# Designing a minibinder against a bacterial GIY-YIG domain-containing protein

Our target was a bacterial GIY-YIG domain-containing protein.

Target sequence: MISVKNIYLLPKVSGVYKVIDGQGTIIYVGQSKNIYRRWNNGHHILPKIIRECGDNTLIDWVEVPEWLLNRVENMTVSFYQPKFNRKTPPVV

Starting binder: DSASTENEFFNAFVNLLQFLAYIEKGKGKSKKELKEMRRRLRRLIKKFKARVEKHVKDDSPKTQSMLDLLDDLLRMLDEAEERERREEAKQQ

Predicted starting complex, target first:
């Protein structure tokens, strides 16, 4: 787990990551085949995180095999329901 | 809903995925070592699945998605075991 100020410390692994605000709430979940590269090449959510939650926000991650990335991300989104993730329409 | 209990189960689930990632990398491990590690992962998945089914009675999409993934992992590990069994029989 690291601060968003220290994204250069993120590992070059495939996995699912969580963004955690100052109150411990999971606010964004994503996945990448290379977490380091994803965050160090202008991640689209980073300006929103800093603007709305400050630069002391944390990133945590789990290494996941590439073939499981989509499923684990979806489960993690379903588990935490993070406010910055895109929501799908309800299925009735 | 017990958020503490769900966090505990999700963390245990994540640890199983990290073990799978370790096995799939195969770094410095013999075929025999990887076979034993897959068997150990299979036992851990079965035990965890039983815990989830015993202590979590809801049909929530997040619980079902986790159980579905665990079943897929068990099927994959069973197929690997069957393949190894066929290979051993050919060497007799």
């Amino acid at each position: 787990m690291i601060s968003v100020k220290n994204i250069y410390l993120l590992p070059k692994v495939s996995g699912v990551y969580k963004v955690i605000d100052g109150q411990g709430t999971i606010i964004y979940v994503g996945q990448s085949k290379n977490i380091y590269r994803r965050w160090n090449n202008g991640h689209h959510i980073l300006p929103k995180i800093i603007r709305e939650c400050g630069d002391n926000t944390l990133i945590d991650w789990v290494e996941v095999p590439e073939w499981l990335l989509n499923r684990v991300e979806n489960m993690t989104v379903s588990f935490y329901q993070p406010k910055f993730n895109r929501k799908t329409p309800p299925v009735v | 809903d017990s958020a503490s209990t769900e966090n505990e189960f999700f963390n245990a689930f994540v640890n199983l995925l990290q073990f799978l990632a370790y096995i799939e990398k195969g770094k410095g491990k013999s075929k025999k070592e990887l076979k034993e590690m897959r068997r150990r992962l299979r036992r851990l998945i079965k035990k965890f699945k039983a815990r989830v089914e015993k202590h979590v009675k809801d049909d929530s999409p997040k619980t079902q998605s986790m159980l579905d993934l665990l079943d897929d992992l068990l099927r994959m590990l069973d197929e690997a075991e069957e393949r190894e069994r066929r290979e051993e029989a050919k060497q007799q």

Every structure and binding effect you will meet here was predicted by computer, and none was measured at the bench.

## Step 1: L17W

In terms of predicted binding, L17W was a large step backward from the reference, our name for the best design at any given moment. L17, in the binder's first helix, had rested against target V72. With tryptophan there, the binder could not be placed reliably, probably because the ring was too bulky for that space.

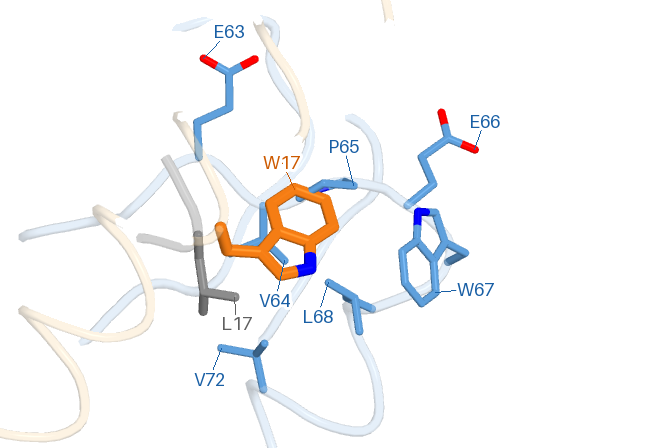
L17W overlaid on the reference pose near target L68 and V72, with the old side chain gray, the new one orange and the target blue. These views use one predicted model apiece and draw its polar contacts as dashes; the text counts only contacts that most of the models share.

## Step 2: F10N

F10N was predicted to render the binder less potent at binding than the reference. F10, also in the first helix, had nestled against target T76, F79 and Y80. The variant had no dependable pose, and a small, polar asparagine presumably covered that aromatic patch poorly.

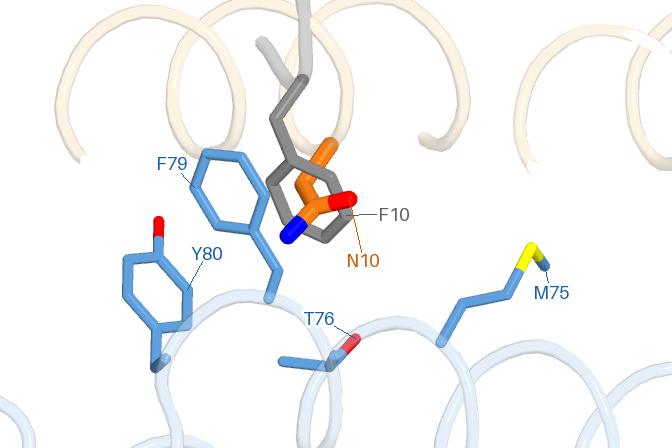
F10N overlaid on the reference pose beside target M75, T76, F79 and Y80.

## Step 3: E6L

Following E6L, the modelled binder held the target about as strongly as before. Glutamate and leucine both leaned on target F79 from the first helix, so a greasier side chain apparently added little. We kept E6.

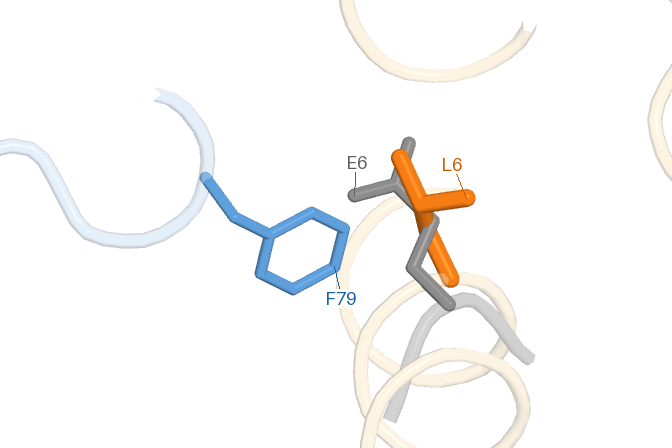
E6L beside target F79.

## Step 4: N7M and L69E

For predicted binding, N7M with L69E was a major setback. Binder N7 had only grazed target F79 and Y80, whereas L69, in the third helix, had lain against target L68, R71 and M75. The new pose was uncertain. You might suspect the charge placed on a largely nonpolar surface, but this step could not separate the substitutions.

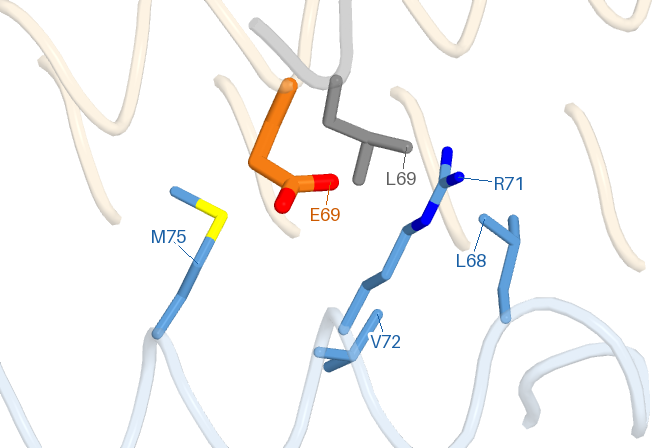
L69E with target L68, R71, V72 and M75.

## Step 5: F10M, I45V and D72S

Together, F10M, I45V and D72S made the binder a weaker predicted partner than the reference. They replaced the ring at target F79 and Y80, trimmed a second-helix residue away from the interface, and removed the acid that had formed a salt bridge with target R71. No trustworthy pose emerged, and the cause stayed open.

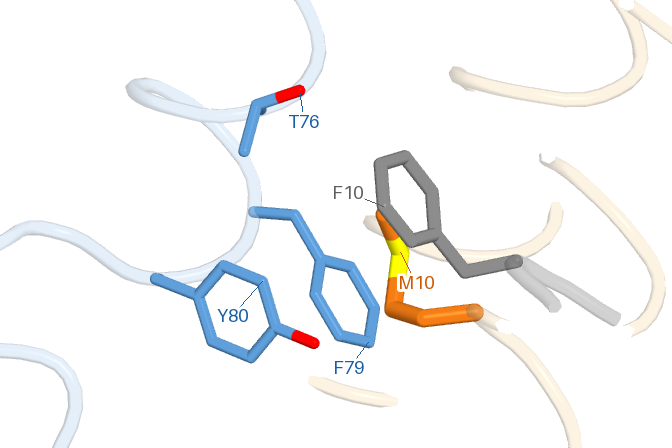
F10M beside target T76, F79 and Y80.

## Step 6: F10Y and E24K

Following F10Y and E24K, predicted binding was far weaker. The first added a hydroxyl to the ring facing target T76, F79 and Y80. The second reversed the charge of a first-helix residue that had touched target P65 and hydrogen-bonded to target W67. With the pose unresolved, we could not yet tell which mattered.

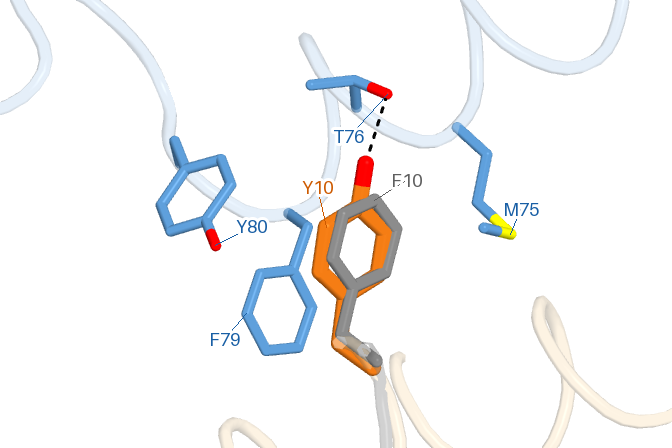
F10Y near target M75, T76, F79 and Y80.

## Step 7: F10Y

In terms of predicted binding, F10Y alone was an improvement, and it became the reference. Tyrosine kept phenylalanine's contacts, reached target M75 and hydrogen-bonded to target T76, plausibly gaining a polar anchor while preserving the ring. Binder M66, L69 and L73 also gained contacts, although A21 lost one. Now look back at step 6: that loss pointed to E24K.

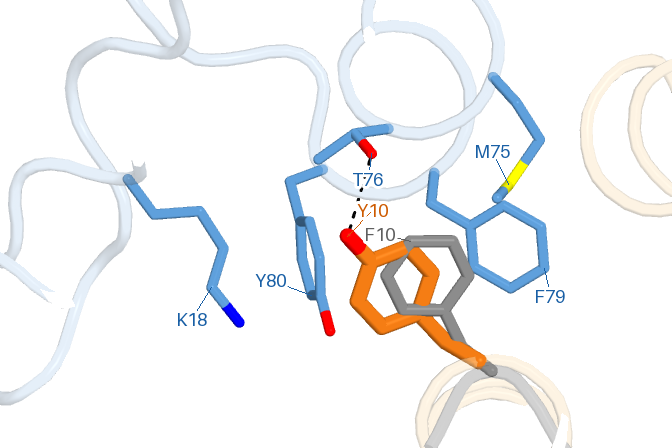
F10Y among target K18, M75, T76, F79 and Y80.

## Step 8: L69Q

L69Q was expected to leave the binder far less potent at binding. The leucine had been sitting against target R71 and V72, and glutamine gave no reliable pose. Even an uncharged polar group seemed unwelcome here, which fitted our suspicion about L69E.

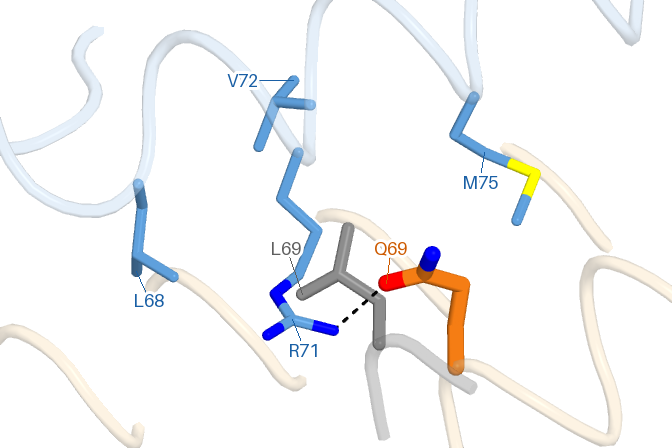
L69Q with target L68, R71, V72 and M75.

## Step 9: L17I

Following L17I, the binder was predicted to bind more strongly, and we carried it forward. Isoleucine kept the contact with target V72 and added target V64. Elsewhere, binder A21 regained target P65, while N7 traded a hydrogen bond to target Y80 for contact with F79. Set beside tryptophan, this suggested that the site rewarded shape over bulk.

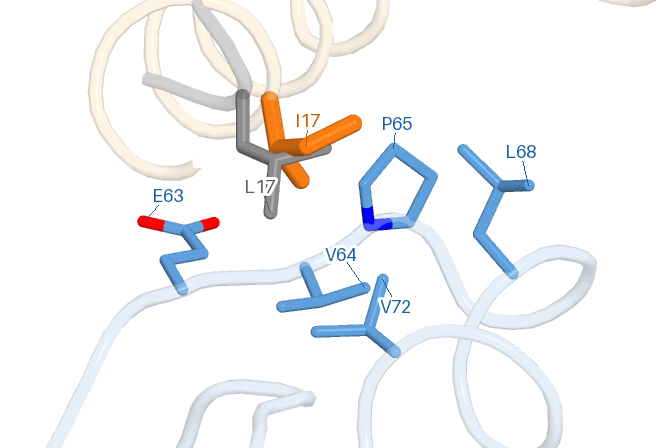
L17I near target V64, L68 and V72.

## Step 10: N7M and S65P

In predicted binding, N7M with S65P was an advance, and the pair joined the reference. Methionine extended the contact at binder position 7 from target F79 to Y80 as well. In the third helix, proline settled against target M75, which serine had only brushed. Binder E6 and M66 lost contacts. Either added nonpolar surface could have helped.

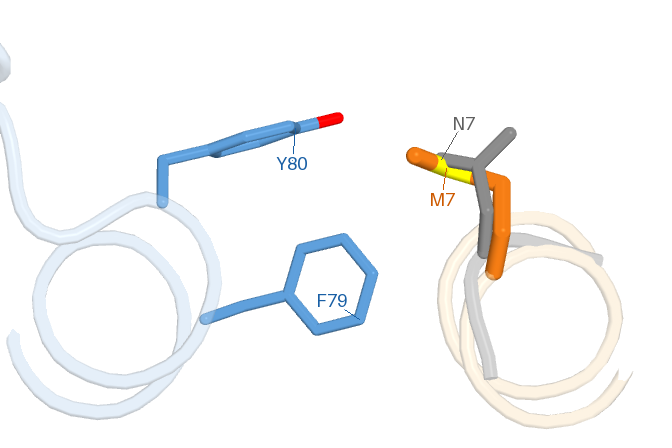
N7M beside target F79 and Y80.

## Step 11: Q18L, K25Y and M76I

Q18L, K25Y and M76I rendered the binder much less potent in the prediction. Binder Q18 had touched target V62, K25 had made a salt bridge with target E63, and M76 had lain on target W67. The variant could not be positioned with confidence. Tyrosine could not preserve the charge pair, but any of these substitutions might have contributed.

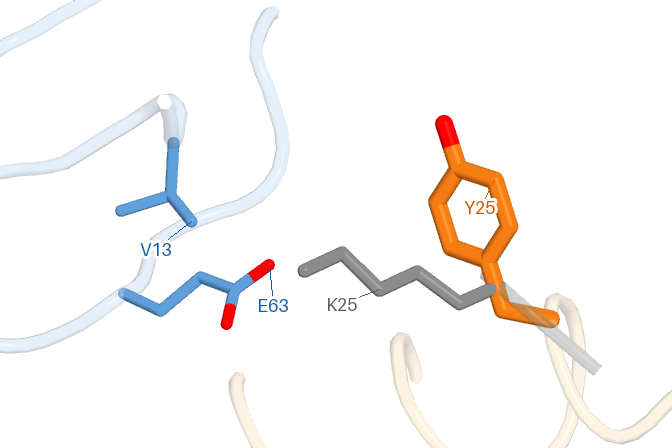
K25Y overlaid on the reference pose near target V13 and E63.

## Step 12: Y10F and V14P

Following Y10F and V14P, computed binding fell sharply. Y10F removed the hydroxyl available to target T76, and V14P replaced a contact residue facing target V62. The pose became doubtful. Since phenylalanine had served in the starting binder, the likelier culprit was proline, which tends to disrupt the middle of a helix.

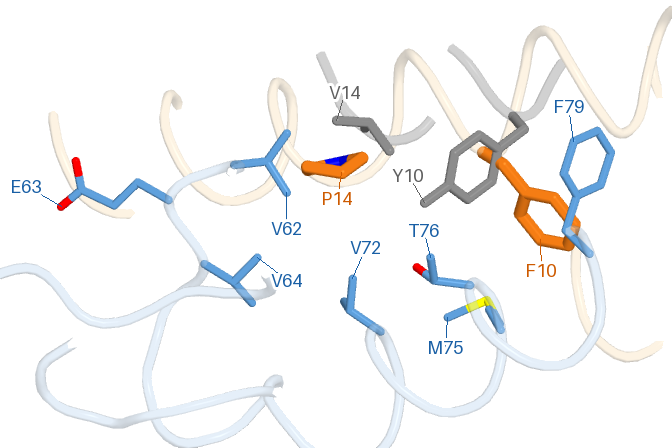
Y10F and V14P overlaid on the reference pose near target V62, M75, T76 and F79.

## Step 13: Y10M, L69V and M76H

In terms of predicted binding, Y10M, L69V and M76H were an improvement, giving us a new reference. Binder M10 gave up target T76 and its hydrogen bond, but covered M75, F79 and Y80. V69 kept target R71 and exchanged L68 for M75, while H76 stayed on target W67. Binder M66 also returned to target M75.

So neither a ring nor that hydrogen bond was essential at position 10. Closer packing around target M75 may have compensated, though no single substitution could take the credit.

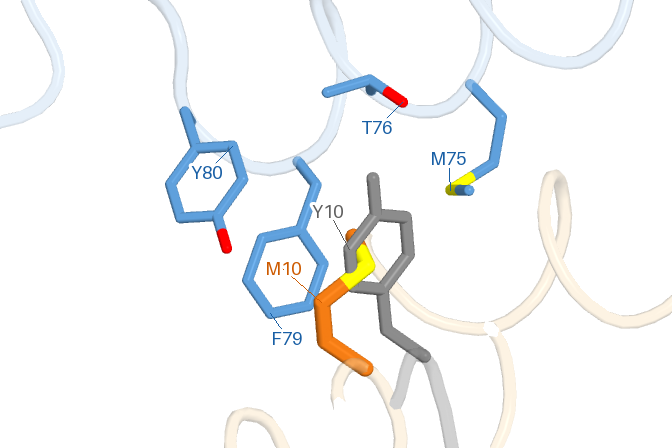
Y10M among target M75, T76, F79 and Y80.

## Step 14: D68H

D68H left the binder about as potent as the reference in the prediction, and was not retained. This third-helix aspartate had only skimmed target R71, and histidine made no lasting contact. There was apparently little to lose.

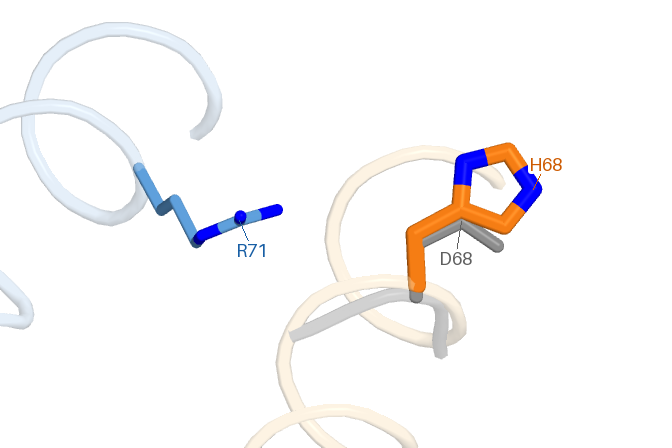
D68H near target R71.

## Step 15: E24P and H76D

Following E24P and H76D, the binder was predicted to bind far more weakly. Binder P24 lost glutamate's contact with target P65 and its hydrogen bond to W67, and nearby binder L20 let go of target P65 too. D76 still touched target W67, but put a charge against its ring. Either could have hurt, though the damage around position 24 echoed step 6.

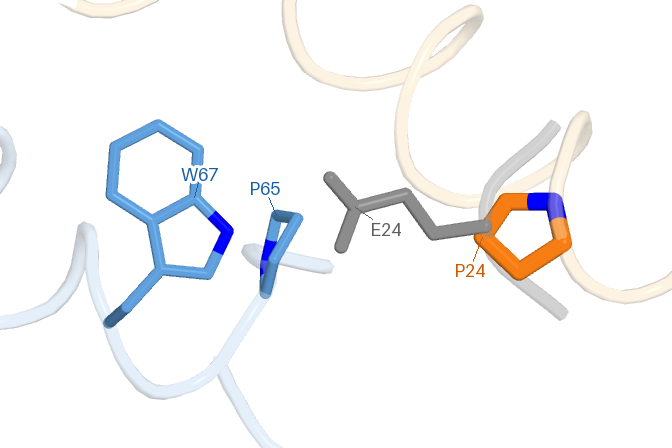
E24P near target P65 and W67.

## Step 16: E8A

For predicted binding, E8A was neither a gain nor a loss. Neither residue at this first-helix position engaged the target steadily, and we kept glutamate.

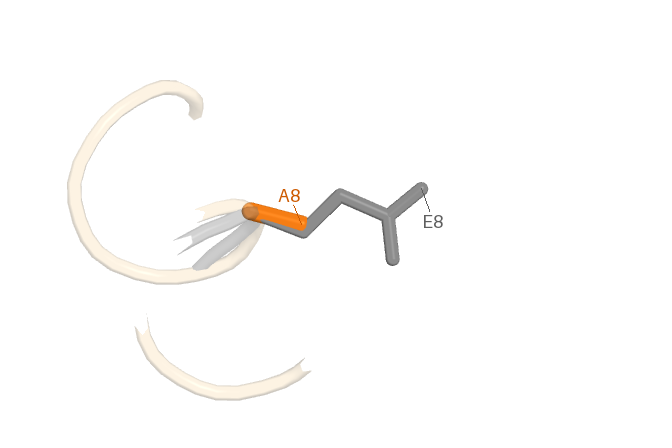
E8A, with no target residue close enough to be drawn.

## Step 17: V14I, A21V and D72S

V14I, A21V and D72S left predicted potency roughly where it was, so the reference stood. Binder I14 still met target V62, and V21 still met target E63 and P65. Binder S72 replaced the salt bridge to target R71 with a hydrogen bond. That charge pair therefore looked replaceable, at least in this company.

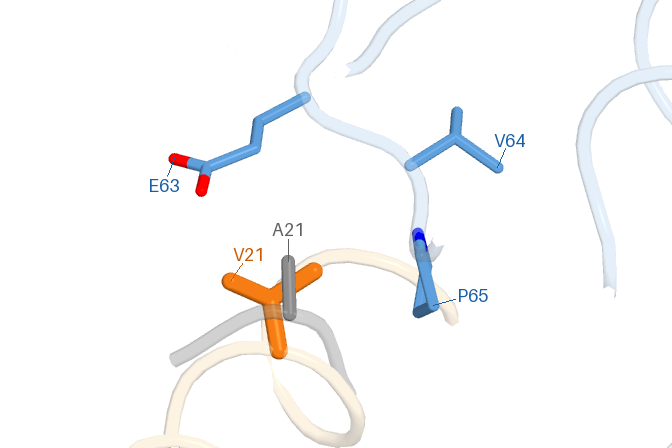
A21V beside target E63, V64 and P65.

## Step 18: A21V and F48L

Following A21V and F48L, modelled binding was about as strong as before. Valine kept alanine's contacts with target E63 and P65, and position 48, in the second helix, stayed off the interface. Binder F13 reached target V72 and Q18 hydrogen-bonded to the backbone of target E63, without evident benefit. Neither substitution was adopted.

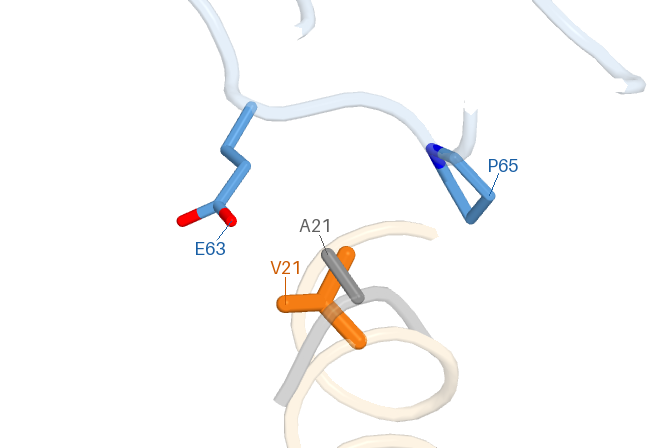
A21V beside target E63 and P65.

## Step 19: E6Y, M10F and K62S

In terms of predicted binding, E6Y, M10F and K62S were a step backward. Binder Y6 stayed on target F79, and F10 kept target M75 and F79 while swapping Y80 for T76. In the third helix, S62 lost lysine's contact with target F79, and binder M66 slipped off target M75. Thinner coverage of this patch was a plausible cause, but we could not assign it to one substitution.

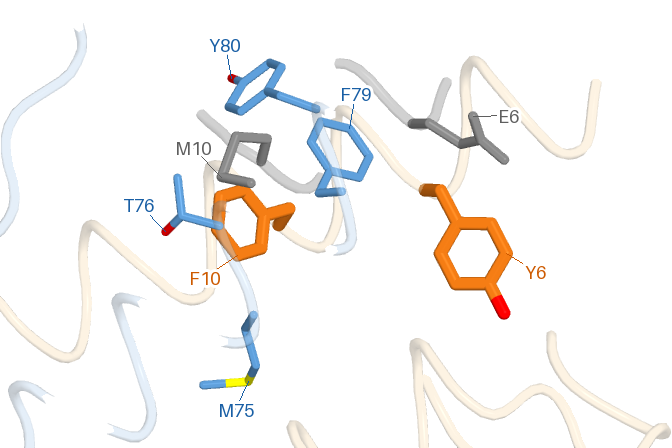
M10F and E6Y near target M75, T76, F79 and Y80.

## What this target wants

The best design came from step 13. Relative to the start, it carried N7M, F10M, L17I, S65P, L69V and M76H, and it was predicted to bind far better, with a confidently modelled interface.

Final binder: DSASTEMEFMNAFVNLIQFLAYIEKGKGKSKKELKEMRRRLRRLIKKFKARVEKHVKDDSPKTQPMLDVLDDLLRHLDEAEERERREEAKQQ

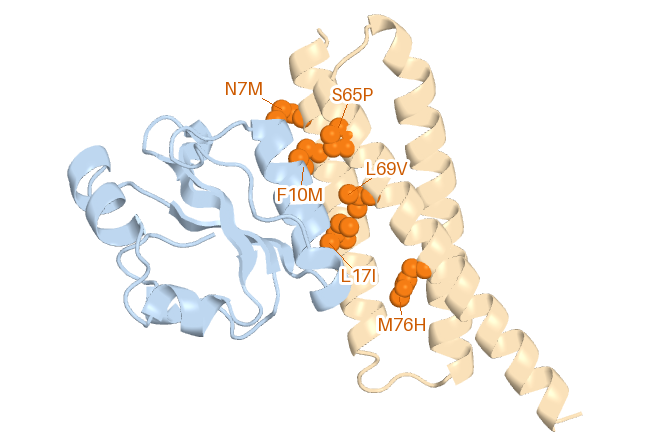
The final complex, with the target pale blue, the binder pale orange and the side chains changed from the start as orange spheres.

So what should you take home? The predictions favored a largely nonpolar face built from the binder's first and third helices. Position 10 suited a sizeable side chain over target F79 and Y80: tyrosine beat phenylalanine, and methionine worked in the final combination. Binder F13, P65, M66 and V69 gathered around target M75, with E6 and K62 against target F79. Position 17 favored isoleucine near target V64, and position 69 a nonpolar residue such as leucine or valine.

Toward the other end, the predictions favored keeping binder E24 for its hydrogen bond to target W67, where methionine or histidine at binder position 76 also fitted. Binder K25 paired with target E63, and D72 with target R71, although serine could stand in for the latter.

They argued against tryptophan at binder position 17, asparagine at 10, polar or charged residues at 69 and lysine at 24. Proline at 14 or 24 also looked risky, though it was only tried alongside other substitutions.